# Tuning a minibinder against an actinomycete ATP-binding protein

The starting design is a 75-residue minibinder, and its target is an ATP-binding protein from Actinomycetes, possibly just one domain of it.

Target sequence: MATVELSFTPLPAHVRTARLIAAAVARRSGVAESLLDEVRLAVGEACSRAVEEHQLHCPAEPVRLALSDIAGRFEVEVTDTSGHGTGSRPGGRGGGDGAGLPAGFGIAVIAGLAEEVEISETPTGTSIRMSWPSAGRPG

Starting binder: DEEEVEFEEEEYVFEDEPDEYNQIRIRYSGEGEKSKTVTVRSSDPRRQLKFLLKFLKKVGIDPEFLAELEEYLKQ

The poses and binding effects described here all come from structure-based prediction, not from measurement.

The binder lays its third strand along a target strand, with Q23, R25, R27 and S29 making backbone hydrogen bonds to target T9, S7, E5 and T3, respectively. Between them, binder I24, I26 and Y28 rest against target F8, L6 and V4. In the preceding loop, binder Y21 and N22 touch target L11. The binder's helices and their connecting loop cover a helical stretch of the target from A13 to R28.

Each trial modifies the incumbent, the best design so far, and is compared with it. All replacements are in the binder.

## Q23M and S29T

In the Q23M/S29T variant, the predicted interaction with the target is strengthened. Both strand positions keep their backbone pairing with target T9 and T3, and the backbone of M23 also bonds to target H14. Threonine's branched side chain suits strands and may steady this one, but neither replacement can take sole credit. This variant becomes the incumbent.

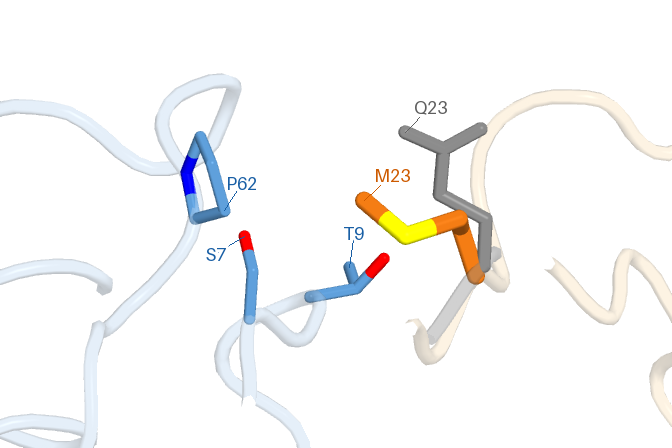
Q23M near target S7, T9 and P62, with the old side chain gray, the new one orange and target residues blue. Only one of the repeated predictions is pictured each time, with dashes for its possible hydrogen bonds; only those that persist from model to model count as bonds in the text.

## Y21P and R25Y

The Y21P/R25Y variant shows essentially unchanged predicted binding. Proline keeps the loop's backbone bond to target T9 but gives up tyrosine's packing on T9, L11 and P59 and its hydrogen bond to P59. On the strand, Y25 adds contact with target S7. The effects may be small or may cancel, and the incumbent stays.

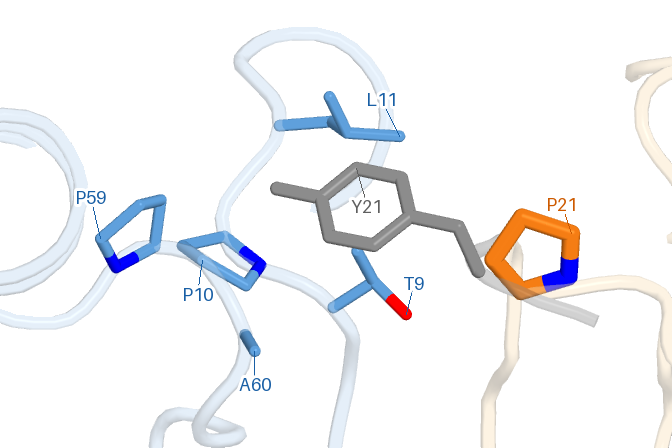
Y21P beside target T9, L11 and P59.

## L66E

The binder bearing L66E is predicted to perform like the incumbent. This second-helix leucine only grazes target A24, and glutamate finds no lasting partner. The position seems peripheral enough to accept a charge, but the replacement is not kept.

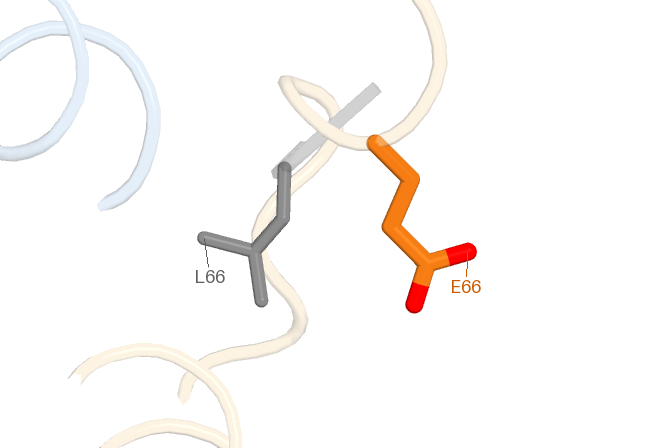
L66E, with the old binder laid onto the new pose and no target residue near enough to draw.

## R25L

Predicted binding under R25L is impaired. Leucine preserves the strand's backbone pairing with target S7 and adds side-chain contact there, while binder F65 and Y72 lose touch with target R28 and R16. A purely hydrophobic group may suit this spot beside a serine poorly, though the local contacts do not explain the decline. R25 stays.

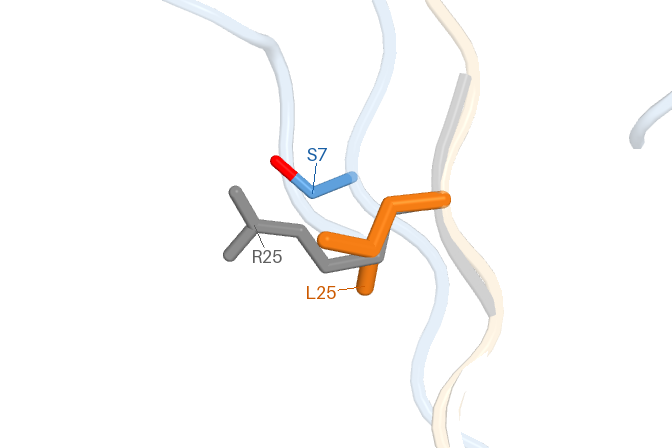
R25L beside target S7.

## R25K

In terms of predicted binding, R25K is neither a gain nor a loss. Lysine retains the positive charge and the backbone pairing with target S7, suggesting that arginine's particular head group is dispensable. The incumbent stands.

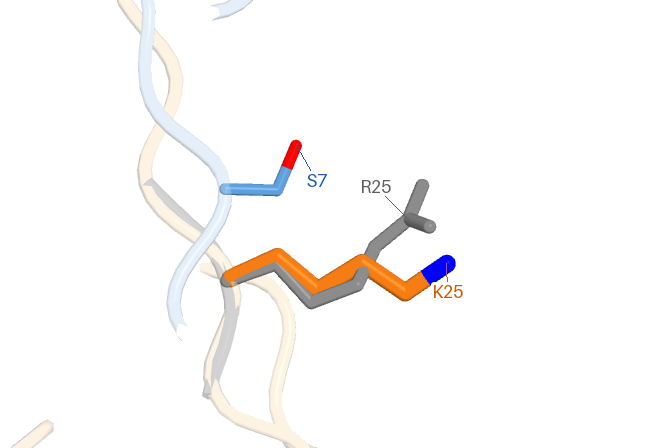
R25K beside target S7.

## R25Y and R27H

With R25Y and R27H on the binder, computed binding is down against the incumbent. Y25 again leans on target S7. H27 keeps the backbone pairing with target E5 but loses arginine's packing and salt bridge to it. That loss may contribute, as may removing both positive charges from the strand at once. The pair is discarded.

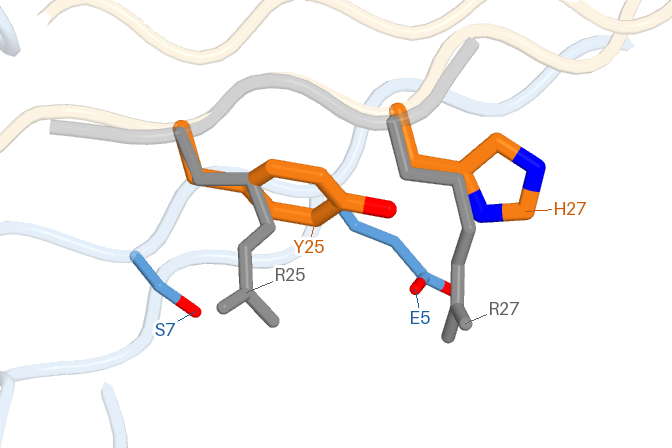
R27H and R25Y opposite target E5 and S7.

## Q48R

In the Q48R variant, the modelled interaction is preserved. From the first helix, the longer arginine reaches target H14, which glutamine only brushes. Meanwhile, binder F65 and Y72 lose contact with target R28 and L20. With no net benefit, Q48 remains.

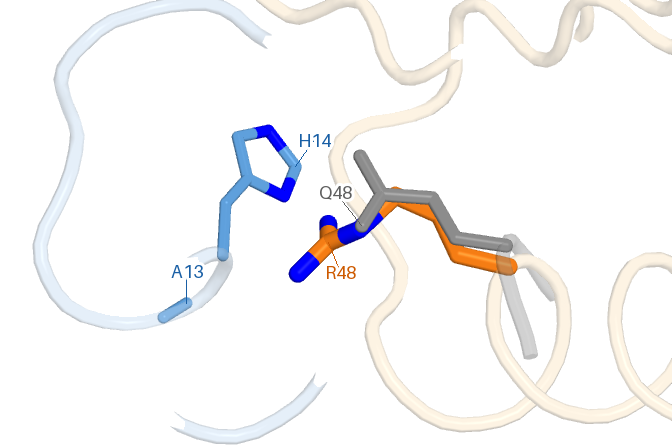
Q48R near target A13 and H14.

## E31Q

The E31Q variant shows much the same predicted binding. The loop glutamate rests on target M1, whereas glutamine only skims M1 and A2. Neither the charge nor this contact at the target's terminus seems important, and the incumbent is retained.

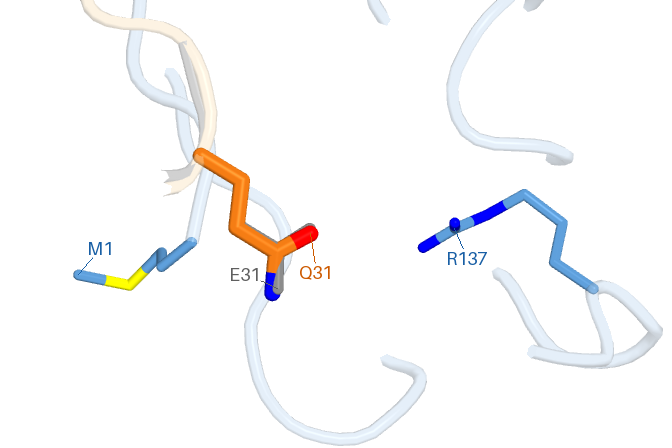
E31Q near target M1 and R137.

## E9G and M23Q

The binder bearing E9G and M23Q is expected to match the incumbent. Loop position 9 makes no stable target contact with either residue. Restoring Q23 keeps the pairing with target T9 but drops the backbone bond to H14. Methionine therefore looks nonessential, although the accompanying glycine prevents a clean test. Neither replacement is adopted.

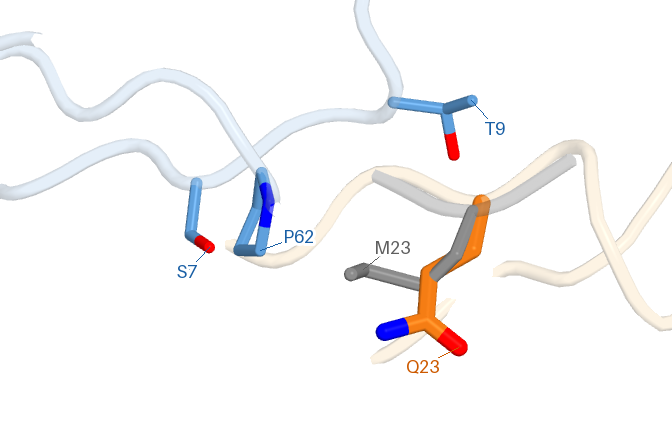
M23Q near target S7, T9 and P62.

## I24Y and R27I

Computed binding under I24Y and R27I is preserved. Y24 keeps isoleucine's contacts with target F8, H14 and T17, and its hydroxyl reaches the backbone of A18, so this site has room for a ring. I27 retains the backbone pairing with target E5 but forfeits the packing and salt bridge. That bridge is evidently dispensable here, perhaps because tyrosine compensates. The incumbent stays.

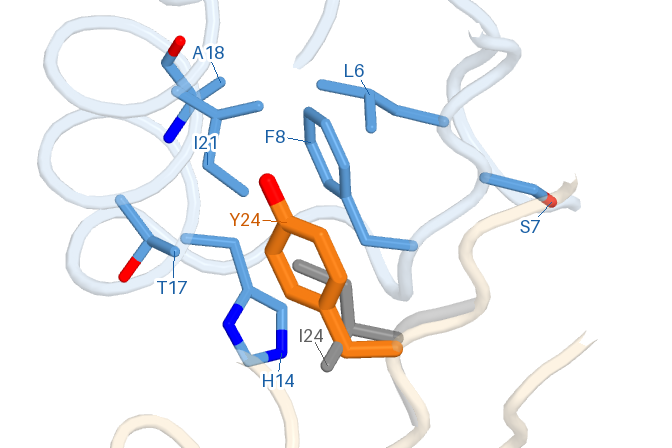
I24Y among target F8, H14, T17 and A18.

## I26F and I61V

In terms of predicted binding, I26F with I61V is a step backward. On the strand, F26 presses against target V4, L6 and I21, which isoleucine touches only lightly. In the loop between the helices, the shorter V61 loses hold of target R28. Crowding by the ring or a gap left by valine could be responsible, and both replacements are dropped.

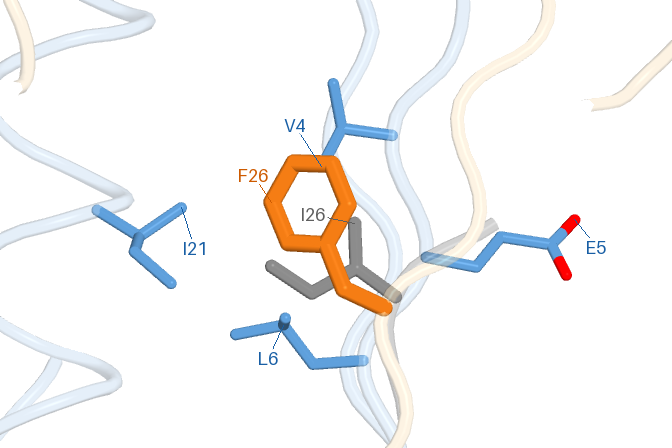
I26F among target V4, L6 and I21.

## I24L and R25Y

With I24L and R25Y on the binder, predicted binding is sharply down. No reliable pose emerges, so there is no telling what becomes of position 24's packing on target F8, H14 and T17, or position 25's pairing with S7. R25Y is tolerated alongside Y21P, which casts suspicion on leucine's different branching or on the combination. The incumbent remains.

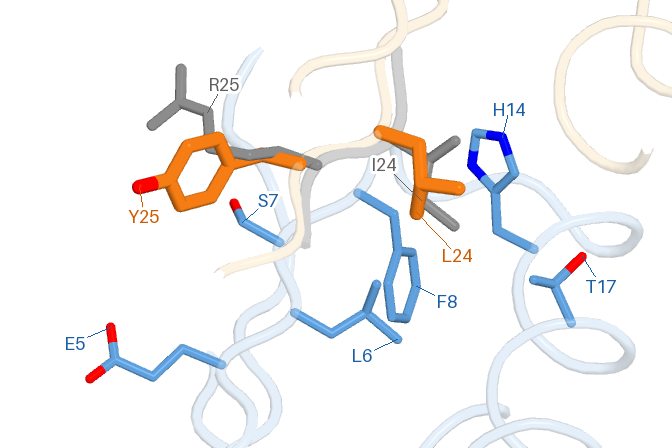
I24L and R25Y with target S7, F8, H14 and T17.

## N22I and L49Y

In the N22I/L49Y variant, the predicted interaction is weakened. Loop residue 22 trades its contact with target L11 and hydrogen bond to H14 for packing on F8 and T17. In the first helix, Y49 loses leucine's contact with target T17. The pose shifts, and the strand slips so that binder Y21 pairs with target T9 and M23 with S7. Losing a polar anchor or adding bulk could cause this, and the pair is rejected.

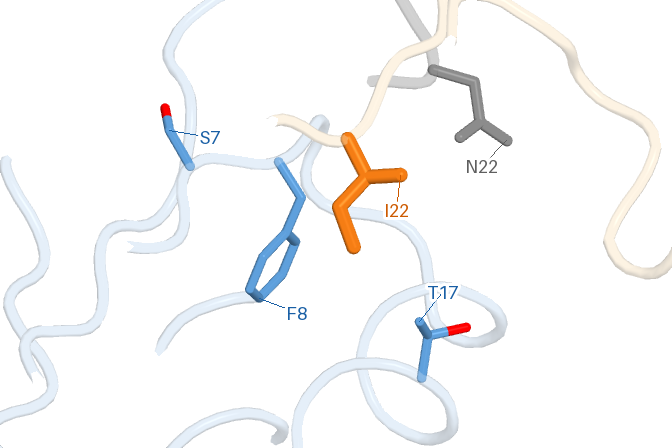
N22I near target S7, F8 and T17, with the old binder laid onto the new pose.

## Y21H and F65H

The Y21H/F65H variant shows unchanged predicted binding. Like proline, H21 keeps only the backbone bond to target T9. In the second helix, H65 still lies against target R27 and R28, though it loses P138, suggesting that a polar side chain is acceptable there. Neither replacement is carried forward.

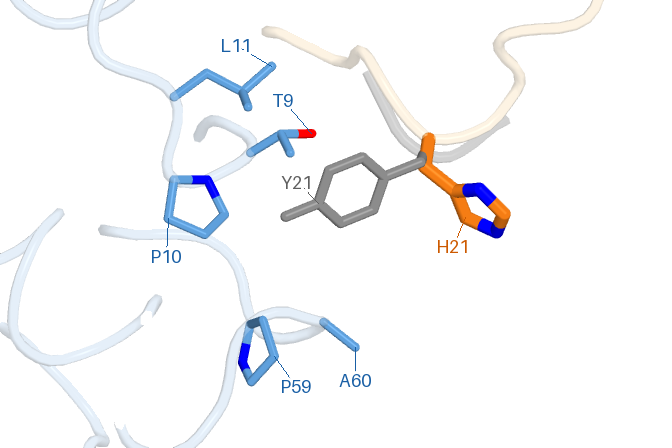
Y21H beside target T9, L11 and P59.

## Y21F and L56A

The binder bearing Y21F and L56A is predicted to fall far short of the incumbent. F21 retains only the backbone bond to target T9, but that is also true of the tolerated proline and histidine. L56, in the first helix, merely grazes target I21, yet with alanine there, binder I61 loses target R28 and E68 loses its salt bridge to R40. L56 may support the binder's own helix packing, an inference this pair cannot confirm. The variant is discarded.

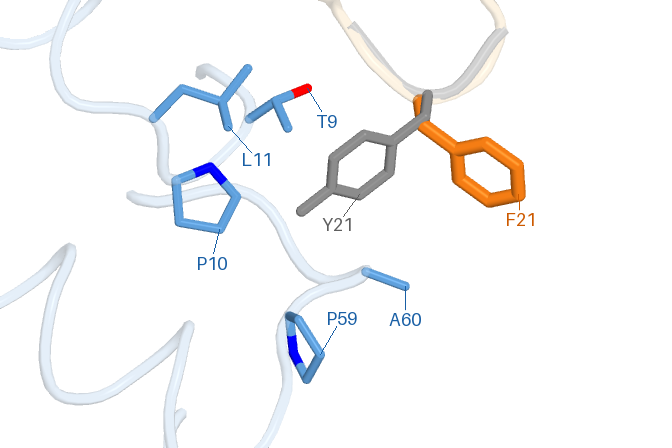
Y21F beside target T9, L11 and P59.

## P45E and I61F

Predicted binding under P45E and I61F is improved. In the first helix, the incumbent's P45 has no lasting target contact, whereas E45 touches target A13 and forms a salt bridge with R16. The larger F61 keeps target R28 and extends to V25. Charge pairing and fuller hydrophobic packing are both plausible contributors. This variant becomes the incumbent.

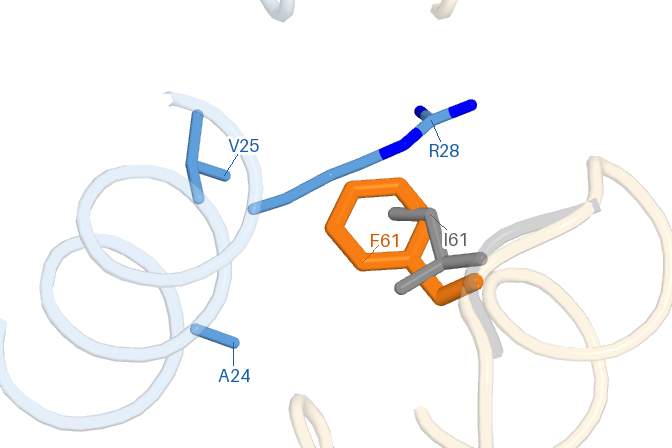
I61F against target A24, V25 and R28.

## R25T

In terms of predicted binding, R25T is level with the new incumbent. Threonine is polar, suits strands and maintains the backbone pairing with target S7. Position 25 thus appears to need neither length nor positive charge, but with nothing gained, arginine stays.

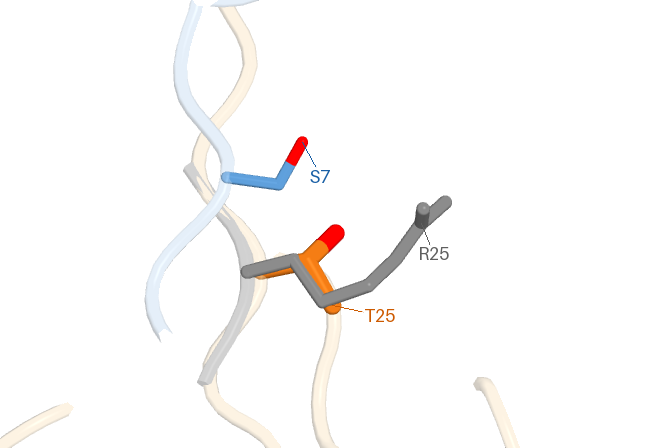
R25T beside target S7.

## F65E

With F65E on the binder, computed binding is up. Glutamate still lies against target R27 and R28 and adds a salt bridge to R28. Nearby, the backbone of binder G60 bonds to target R28, and binder E68 pairs with target R27. A negative charge probably complements these arginines better than a neutral ring does. This variant becomes the incumbent.

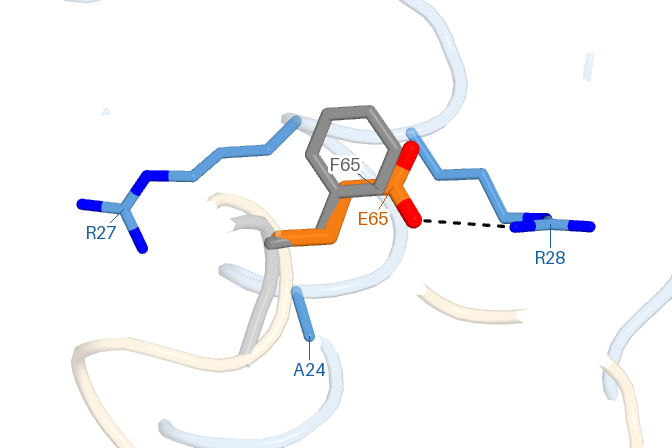
F65E near target A24, R27 and R28.

## E68D

In the E68D variant, the predicted interaction is preserved. The shorter acid on the second helix keeps the salt bridges to target R27 and R40, while its packing moves from L20 and R40 to A23. Charge seems to matter more than reach, and E68 is retained.

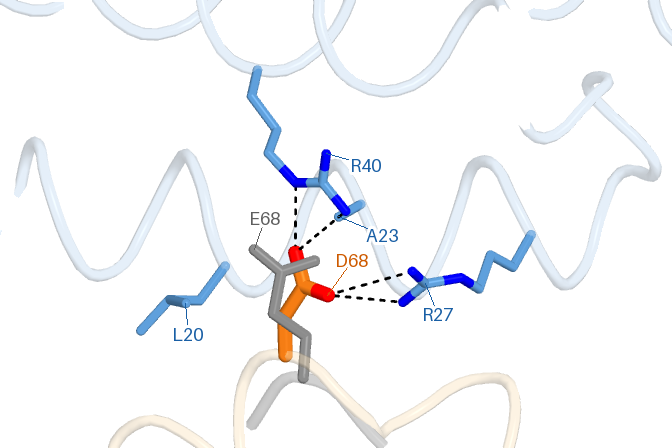
E68D among target L20, A23, R27 and R40.

## The resulting design

The best design carries Q23M, S29T, P45E, I61F and F65E. It is predicted to bind far better than the starting design, with a confidently modelled interface.

Final binder: DEEEVEFEEEEYVFEDEPDEYNMIRIRYTGEGEKSKTVTVRSSDERRQLKFLLKFLKKVGFDPEELAELEEYLKQ

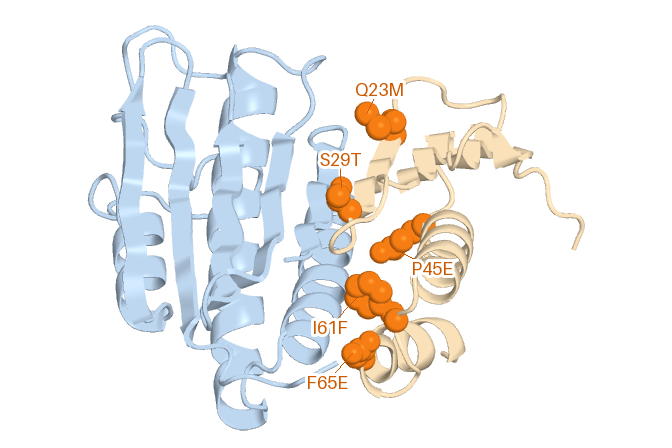
The whole final complex, with the target pale blue, the binder pale orange and side chains that differ from the start as orange spheres.

## What this target wants from a binder

The predictions favor a strand whose positions 23, 25, 27 and 29 pair through the backbone with target T3 to T9. Their side chains have some latitude: position 25 accepts arginine, lysine or threonine, though leucine fares worse. The intervening I24, I26 and Y28 supply packing, with tyrosine also tolerated at 24 alongside R27I. N22 offers a polar partner to target H14.

Along the target's helical face, the models favor hydrophobic contact from binder L49, F61, L69 and Y72 across target T17, L20, A24 and V25, bordered by acids. Glutamate at 65 serves target R28 and is the only gain traced to a single replacement, while either acid at 68 serves target R27 and R40. E45 may help near target R16, but it arrives together with F61, and its salt bridge is not a steady feature of the final model.

The predictions argue most strongly against I24L with R25Y and Y21F with L56A. They also disfavor R25Y with R27H, I26F with I61V, and N22I with L49Y, although no pair reveals which member is responsible. Overall, they favor keeping the strand in register, preserving the hydrophobic packing and meeting the target's arginines with negative charge.